# Substitutions in a minibinder directed at a ferritin/DPS domain protein

The target is a ferritin/DPS domain-containing protein from Eubacteriales, or possibly one domain of it, with this sequence: MNRIQYSILANPDSFPVIHSNWYPPVAVAKKNLQYAEILTPDLASAASEMTTVHQYLYQSWTLSNDYRTIRRVIQRIAVVEQHHFTIIGQLIALLGGRPECRSLEPGSYWCGNMVDYDCDLRTLLSKNAESEQFAAQAYAAQAKEINDPHVSKMLARLSLDEKLHHKIFSDFLSQIPEQPIC

The starting design is a 70-residue minibinder: NSSHEELIAKATQRAAELAIAMVKAKSGGKEDATVTLEVDVSSSESKTTITVEAEYKKTGIINVEIEIKN

Predicted complex (target, then binder):
Amino acid sequence: MNRIQYSILANPDSFPVIHSNWYPPVAVAKKNLQYAEILTPDLASAASEMTTVHQYLYQSWTLSNDYRTIRRVIQRIAVVEQHHFTIIGQLIALLGGRPECRSLEPGSYWCGNMVDYDCDLRTLLSKNAESEQFAAQAYAAQAKEINDPHVSKMLARLSLDEKLHHKIFSDFLSQIPEQPIC
Amino acid sequence: NSSHEELIAKATQRAAELAIAMVKAKSGGKEDATVTLEVDVSSSESKTTITVEAEYKKTGIINVEIEIKN
Repeated sequence: MNRIQYSILANPDSFPVIHSNWYPPVAVAKKNLQYAEILTPDLASAASEMTTVHQYLYQSWTLSNDYRTIRRVIQRIAVVEQHHFTIIGQLIALLGGRPECRSLEPGSYWCGNMVDYDCDLRTLLSKNAESEQFAAQAYAAQAKEINDPHVSKMLARLSLDEKLHHKIFSDFLSQIPEQPIC
Repeated sequence: NSSHEELIAKATQRAAELAIAMVKAKSGGKEDATVTLEVDVSSSESKTTITVEAEYKKTGIINVEIEIKN
């Protein structure tokens, strides 16, 4: 049961960025608009898959070659988050909702300024780890409350990926020396 | 740090949205009714805990607890 240690000196393609359990089928037992509302902020609220995809893509585009291992792993994680985004959109539609890129509050469509564009390495790793920790817990809480067995199993499975991503960013952060800034 | 505080604010708003949606689902999704929220954000050197309780007409209560390590 040893946990994989994510070294900034290792081959960035040798580490898993997806949990080993298979994804369950994308399915719902029956339409449920209330469940679609539960999932709607997962898609494209400020703390959402859409934000995470764009944040990680931006980081993968802008991190220095001095951090190529971290940059490459972030790129691979972004692909997983795009898959999560696709799954959530599909579930909302199957539940009978409209998978619009918005939160539940009126007029709260997703906007690019919801993305965190911070390029300081320690800061972005810390914020990524915090966001993944939140996502893992949010998916687990939803899985526990939603009685549709297909939706619940999928959300629990997504939570496992987010826990893995939290570990990856935490491991990276622990290996980056603190810099005396300000 | 202001960027950490901003992330906590986003997480708190998201936890509240989640709690509201879940309590409505648990209570059968009747007509629009007011959901009562209680939100607590507690910080220490090691973590921040966000706790949201959502109550729908005394028949449905949802608690969401999120812990973010600093």

All structures and outcomes here are computed by structure prediction, not measured, and real binding may differ.

The site is a largely helical surface bordered by loops. Hydrophobic target residues, including Ile38, Pro41 and Phe134, lie among charged and polar ones such as Asp42, Ser103, Lys127, Glu130 and Glu145. The starting binder lays its first helix across this surface, while its third strand runs beside the target's Gln133 and Gln137. Each round is made from, and compared with, the best design so far, called the parent.

## Round 1: A21Y

A21Y greatly reduces predicted binding. In the parent, Ala21 of the binder's first helix rests against the target's Ile38, whereas the tyrosine variant cannot be placed with confidence. A methyl group lets two helices approach closely, and there is probably no room for an aromatic ring. Ala21 is retained.

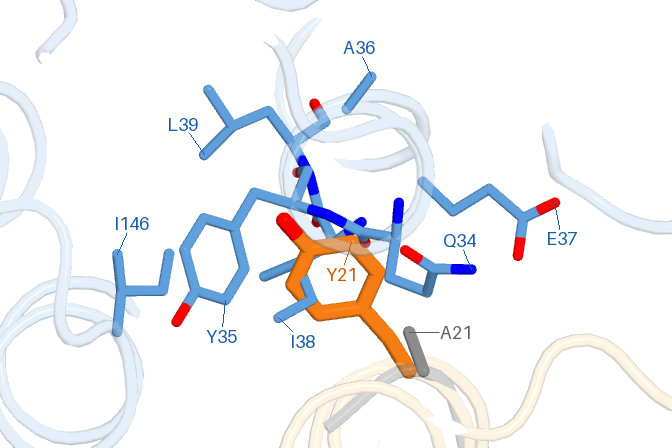
A21Y laid onto the parent's pose near the target's Gln34, Tyr35, Glu37 and Ile38, with the old side chain gray, the new one orange and target residues blue. These views use one predicted model apiece and draw its polar contacts as dashes; the description keeps to bonds found in a majority of the models.

## Round 2: K10M

With K10M, predicted binding is essentially unchanged. The binder's Lys10 lies against the target's Ala46, and methionine does the same. Both have long, flexible side chains, so this contact seems to need no positive charge. The parent keeps its lysine.

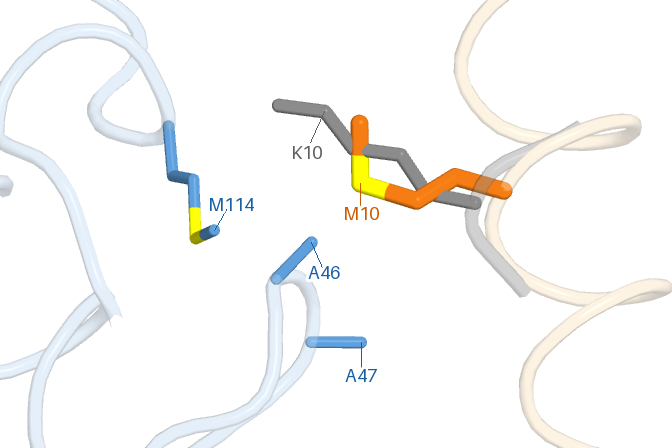
K10M beside the target's Ala46, Ala47 and Met114.

## Round 3: A15G

Predicted binding is sharply reduced by A15G. The binder's Ala15 only grazes the target's Phe134, yet the glycine variant has no reliable binding pose. So slight a contact hardly explains the loss. More plausibly, glycine loosens the helix that presents the neighbouring Arg14 and Leu18 to the target. The substitution is discarded.

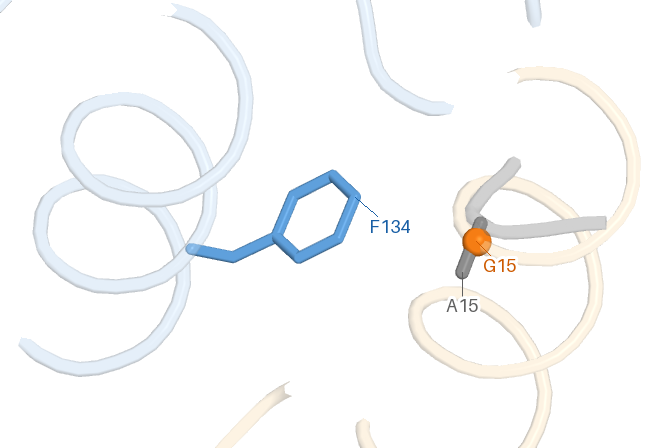
A15G near the target's Phe134.

## Round 4: I68P

I68P leaves predicted binding severely reduced. Ile68, in the binder's third strand, contacts the target's Glu130, and the residues on either side form backbone hydrogen bonds to the target's Gln133. With proline, the position of the binder becomes uncertain. Proline lacks an amide hydrogen and restricts the backbone, so it may distort the strand and displace those bonds. Ile68 stays.

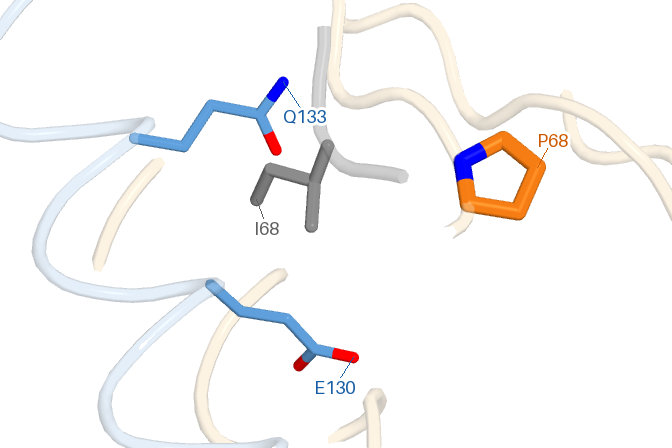
I68P laid onto the parent's pose, with the target's Glu130 and Gln133.

## Round 5: E17K

Under E17K, predicted binding is greatly reduced. Glu17 reaches from the binder's helix across the target's Pro41 and hydrogen-bonds to its Ser103. No dependable complex is modelled with lysine, which is similarly long but cannot accept a hydrogen bond through its charged tip. This suggests that the target's loop prefers an acceptor, and the lysine is not kept.

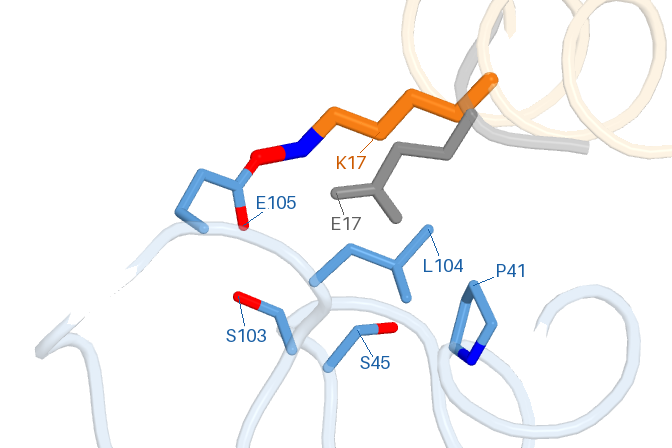
E17K among the target's Pro41, Ser103, Leu104 and Glu105.

## Round 6: E17T

E17T also reduces predicted binding, though less severely than lysine does. The variant again lacks a trustworthy pose. Threonine can form hydrogen bonds, but it is probably too short to reach the target's Ser103 as glutamate does, and its branched side chain is less suited to a helix. The parent stands.

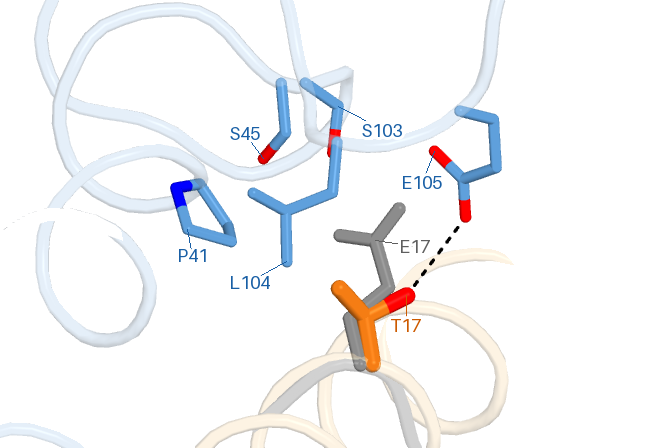
E17T with the target's Pro41, Ser45 and Ser103.

## Round 7: E17I

For E17I, predicted binding is reduced by a wide margin. Isoleucine could in principle cover the target's Pro41, but it offers nothing to Ser103, and no convincing pose emerges. Taken together, the replacements at binder position 17 suggest a need for both reach and a hydrogen-bond acceptor. Glu17 is retained.

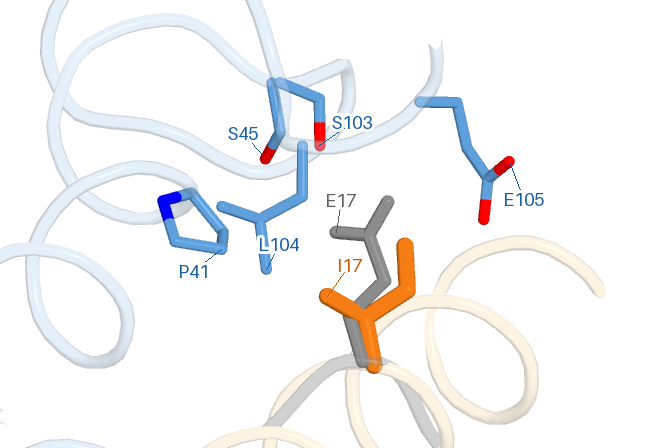
E17I facing the target's Pro41, Ser103 and Leu104.

## Round 8: A25Q

A25Q strongly reduces predicted binding. Ala25, toward the end of the binder's helix, nestles against the target's Gln34, Tyr35 and Ile38, while the glutamine variant finds no well-defined placement. As with Ala21 one turn earlier, the likely cause is crowding where the two proteins come close. The alanine remains.

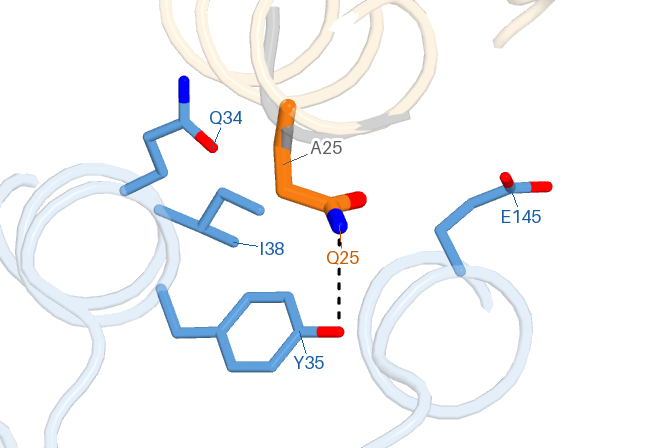
A25Q beside the target's Gln34, Tyr35 and Ile38.

## Round 9: R14S and I66R

When R14S and I66R are made together, predicted binding is drastically reduced. The binder's Arg14 lies along the target's Pro41, Ala47 and Phe134, forms a salt bridge with Asp42 and hydrogen-bonds to the Ala47 backbone. Ile66, on the binder's third strand, meets the target's Phe134 and Gln137.

The variant's pose is unresolved. Serine is too short to stand in for arginine, and the new arginine brings charge to a partly hydrophobic contact. Either could be responsible, and neither is carried forward.

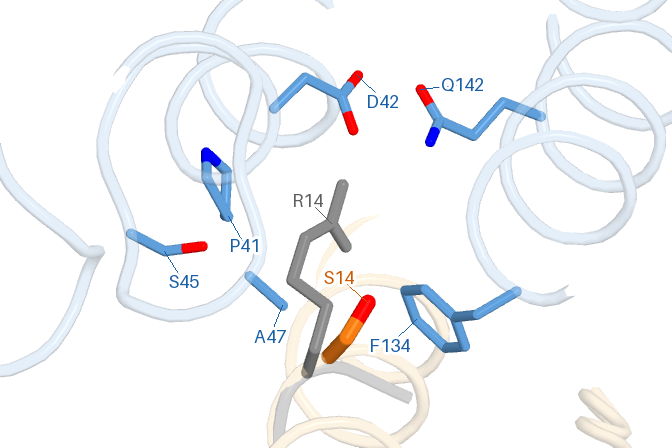
R14S laid onto the parent's pose, with the target's Pro41, Asp42, Ala47 and Phe134.

## Round 10: K26R

K26R improves predicted binding. The binder's Lys26 touches the target's Glu145 without forming a salt bridge, whereas arginine keeps the contact and adds one. Its longer reach and broad guanidinium group probably meet the carboxylate at a better geometry. This variant becomes the parent.

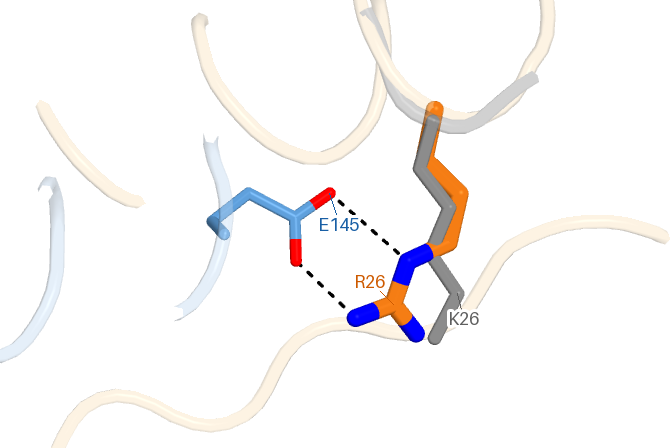
K26R next to the target's Glu145.

## Round 11: I62W

Predicted binding is markedly reduced with I62W. Ile62, in the binder's third strand, also lies against the target's Glu145, but the tryptophan variant cannot be positioned reliably. The bulky indole may crowd the target helix or disturb the binder's own packing. The parent keeps Ile62.

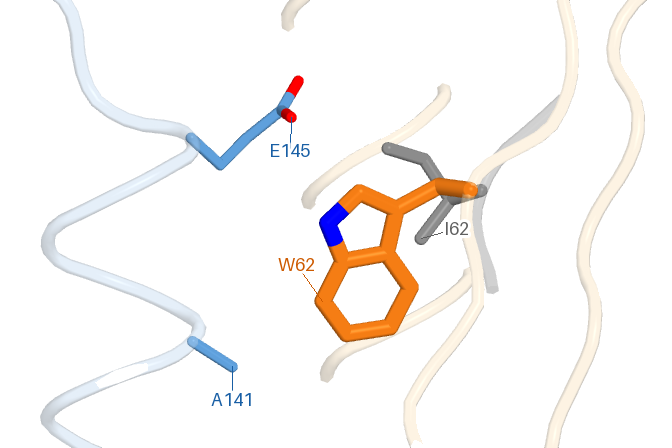
I62W near the target's Ala141 and Glu145.

## Round 12: A15L

With A15L, predicted binding is improved. Leucine, like the alanine before it, only brushes the target's Phe134, although the binder's Ile66 gains a contact with the target's Ala138. The benefit may therefore be indirect. Leucine favors a helix, unlike the glycine tried here, and could fill space within the binder so that its strand sits better. Leu15 is carried forward.

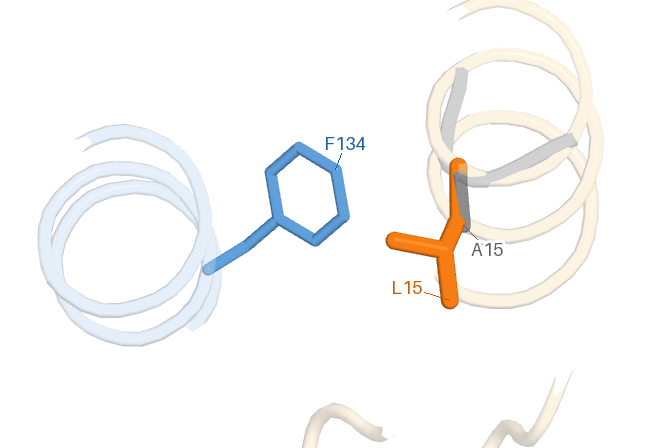
A15L beside the target's Phe134.

## Round 13: V41L

V41L reduces predicted binding. Neither valine nor leucine makes a persistent target contact from this position in the binder's first strand. Elsewhere, the binder's Glu17 loses contact with the target's Leu104, and its Lys24 loses a salt bridge to the target's Glu37. Local contacts do not explain this, though a change in internal packing might shift the helix. Val41 is retained.

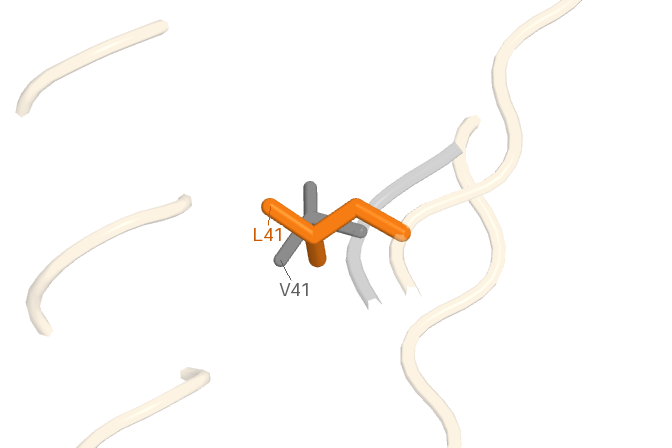
V41L, with no target residue close enough to be drawn.

## Round 14: E65L and I66L

The pair E65L and I66L leaves predicted binding greatly reduced. At binder position 65, glutamate and leucine both only skim the target's Gln137. At position 66, leucine keeps isoleucine's contacts with the target's Phe134 and Gln137 but loses Ala138. The salt bridge from the binder's Lys24 to the target's Glu37 also disappears.

These changes look modest for so large an effect. Leucine suits a strand less well than isoleucine, which may contribute, but the substitutions cannot be judged separately. Both are dropped.

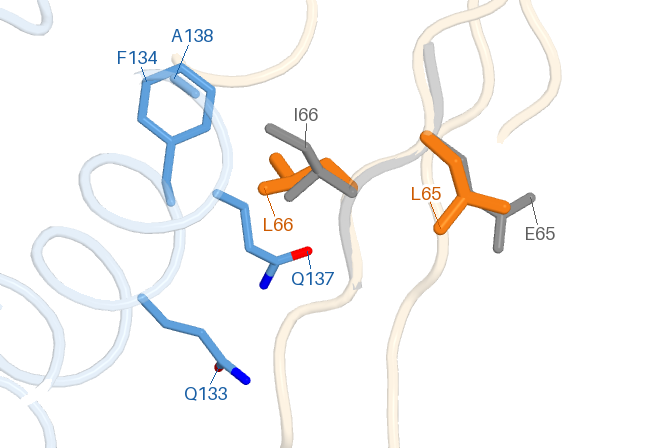
E65L and I66L along the target's Gln133, Phe134, Gln137 and Ala138.

## Round 15: S44L

Predicted binding is improved by S44L. Ser44, in a binder loop, has no lasting target contact, whereas leucine settles against the target's Leu173 and Ser174, plausibly adding a hydrophobic anchor.

The pose also shifts. The binder's Leu7 now touches the target's Ser131, its Arg14 lies against the target's Asp42, and its Glu6 approaches the like-charged target residue Asp116. Meanwhile, the binder's Leu18, Ala25 and Ile66 lose contact with the target's Ala138, Tyr35 and Phe134, respectively. The gain may thus reflect the whole rearrangement. This variant becomes the parent.

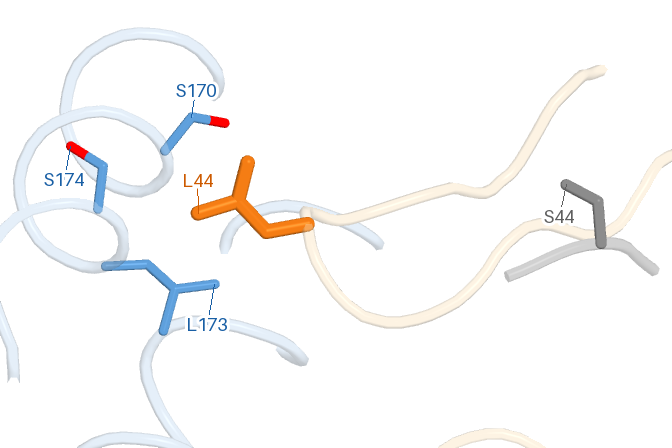
S44L with the old binder laid onto the new pose, near the target's Ser170, Leu173 and Ser174.

## Round 16: S3D and L7V

Together, S3D and L7V improve predicted binding. Ser3, at the start of the binder's helix, hydrogen-bonds to the target's Lys127. Aspartate forms a salt bridge with that lysine and touches the target's Thr123, though it also lies near the like-charged Asp118. The smaller Val7 keeps Leu7's contacts with the target's Lys127 and Glu130 but gives up Ser131.

The binder's Glu6 also gains a salt bridge to Lys127. Its Val41 and Ser43 lose contact with the target's Phe134 and Ser126, respectively, and its Ser46 loses a hydrogen bond to the target's Glu130. Better charge pairing is a plausible explanation, but neither substitution is tested alone. Both are kept.

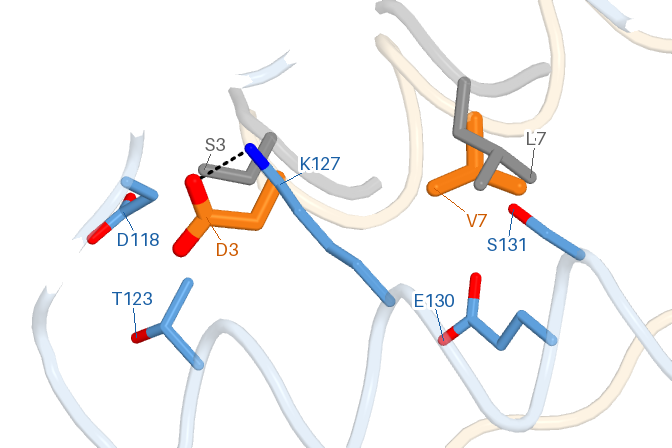
S3D and L7V with the target's Asp118, Thr123, Lys127, Glu130 and Ser131.

## The final design

The best design overall carries S3D, L7V, A15L, K26R and S44L: NSDHEEVIAKATQRLAELAIAMVKARSGGKEDATVTLEVDVSSLESKTTITVEAEYKKTGIINVEIEIKN

Its predicted binding is greatly improved over the start, and its interface is modelled with confidence. The first helix remains central, but the binder's first strand now takes the place of the third, with backbone hydrogen bonds from Asp40 and Ser42 to the target's Gln137 and Gln133, respectively.

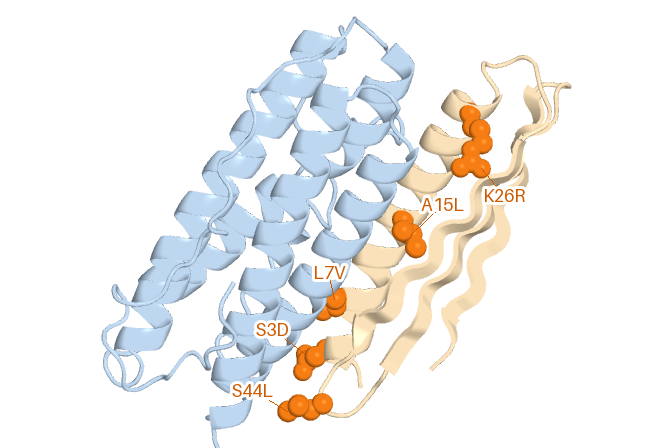
The whole final complex, with the target pale blue, the binder pale orange and side chains that differ from the start as orange spheres.

## What the target wants from a binder

The predictions favor a helix with small residues at binder positions 21 and 25, close to the target's Ile38 and Gln34, and hydrophobic ones at 11, 15, 18 and 22, across its Phe134, Pro41 and Ile38. Glutamate is preferred at binder position 17, toward the target's Ser103. The binder's Arg14 keeps its salt bridge to the target's Asp42, although its contribution is never isolated, and position 10 accepts lysine or methionine.

At the edges, the predictions favor arginine at binder position 26 opposite the target's Glu145, and leucine at 44 against its Leu173. Acidic residues near the target's Lys127 also appear suitable, with Asp3 supported only in combination with Val7.

They disfavor enlarging binder positions 21 and 25, putting glycine at 15 and replacing Glu17. In the earlier pose, they also disfavor proline at 68, tryptophan at 62, leucine at 41, and the paired changes involving Ile66. Positions with little target contact deserve care too, since they may set how the binder presents the rest of its interface.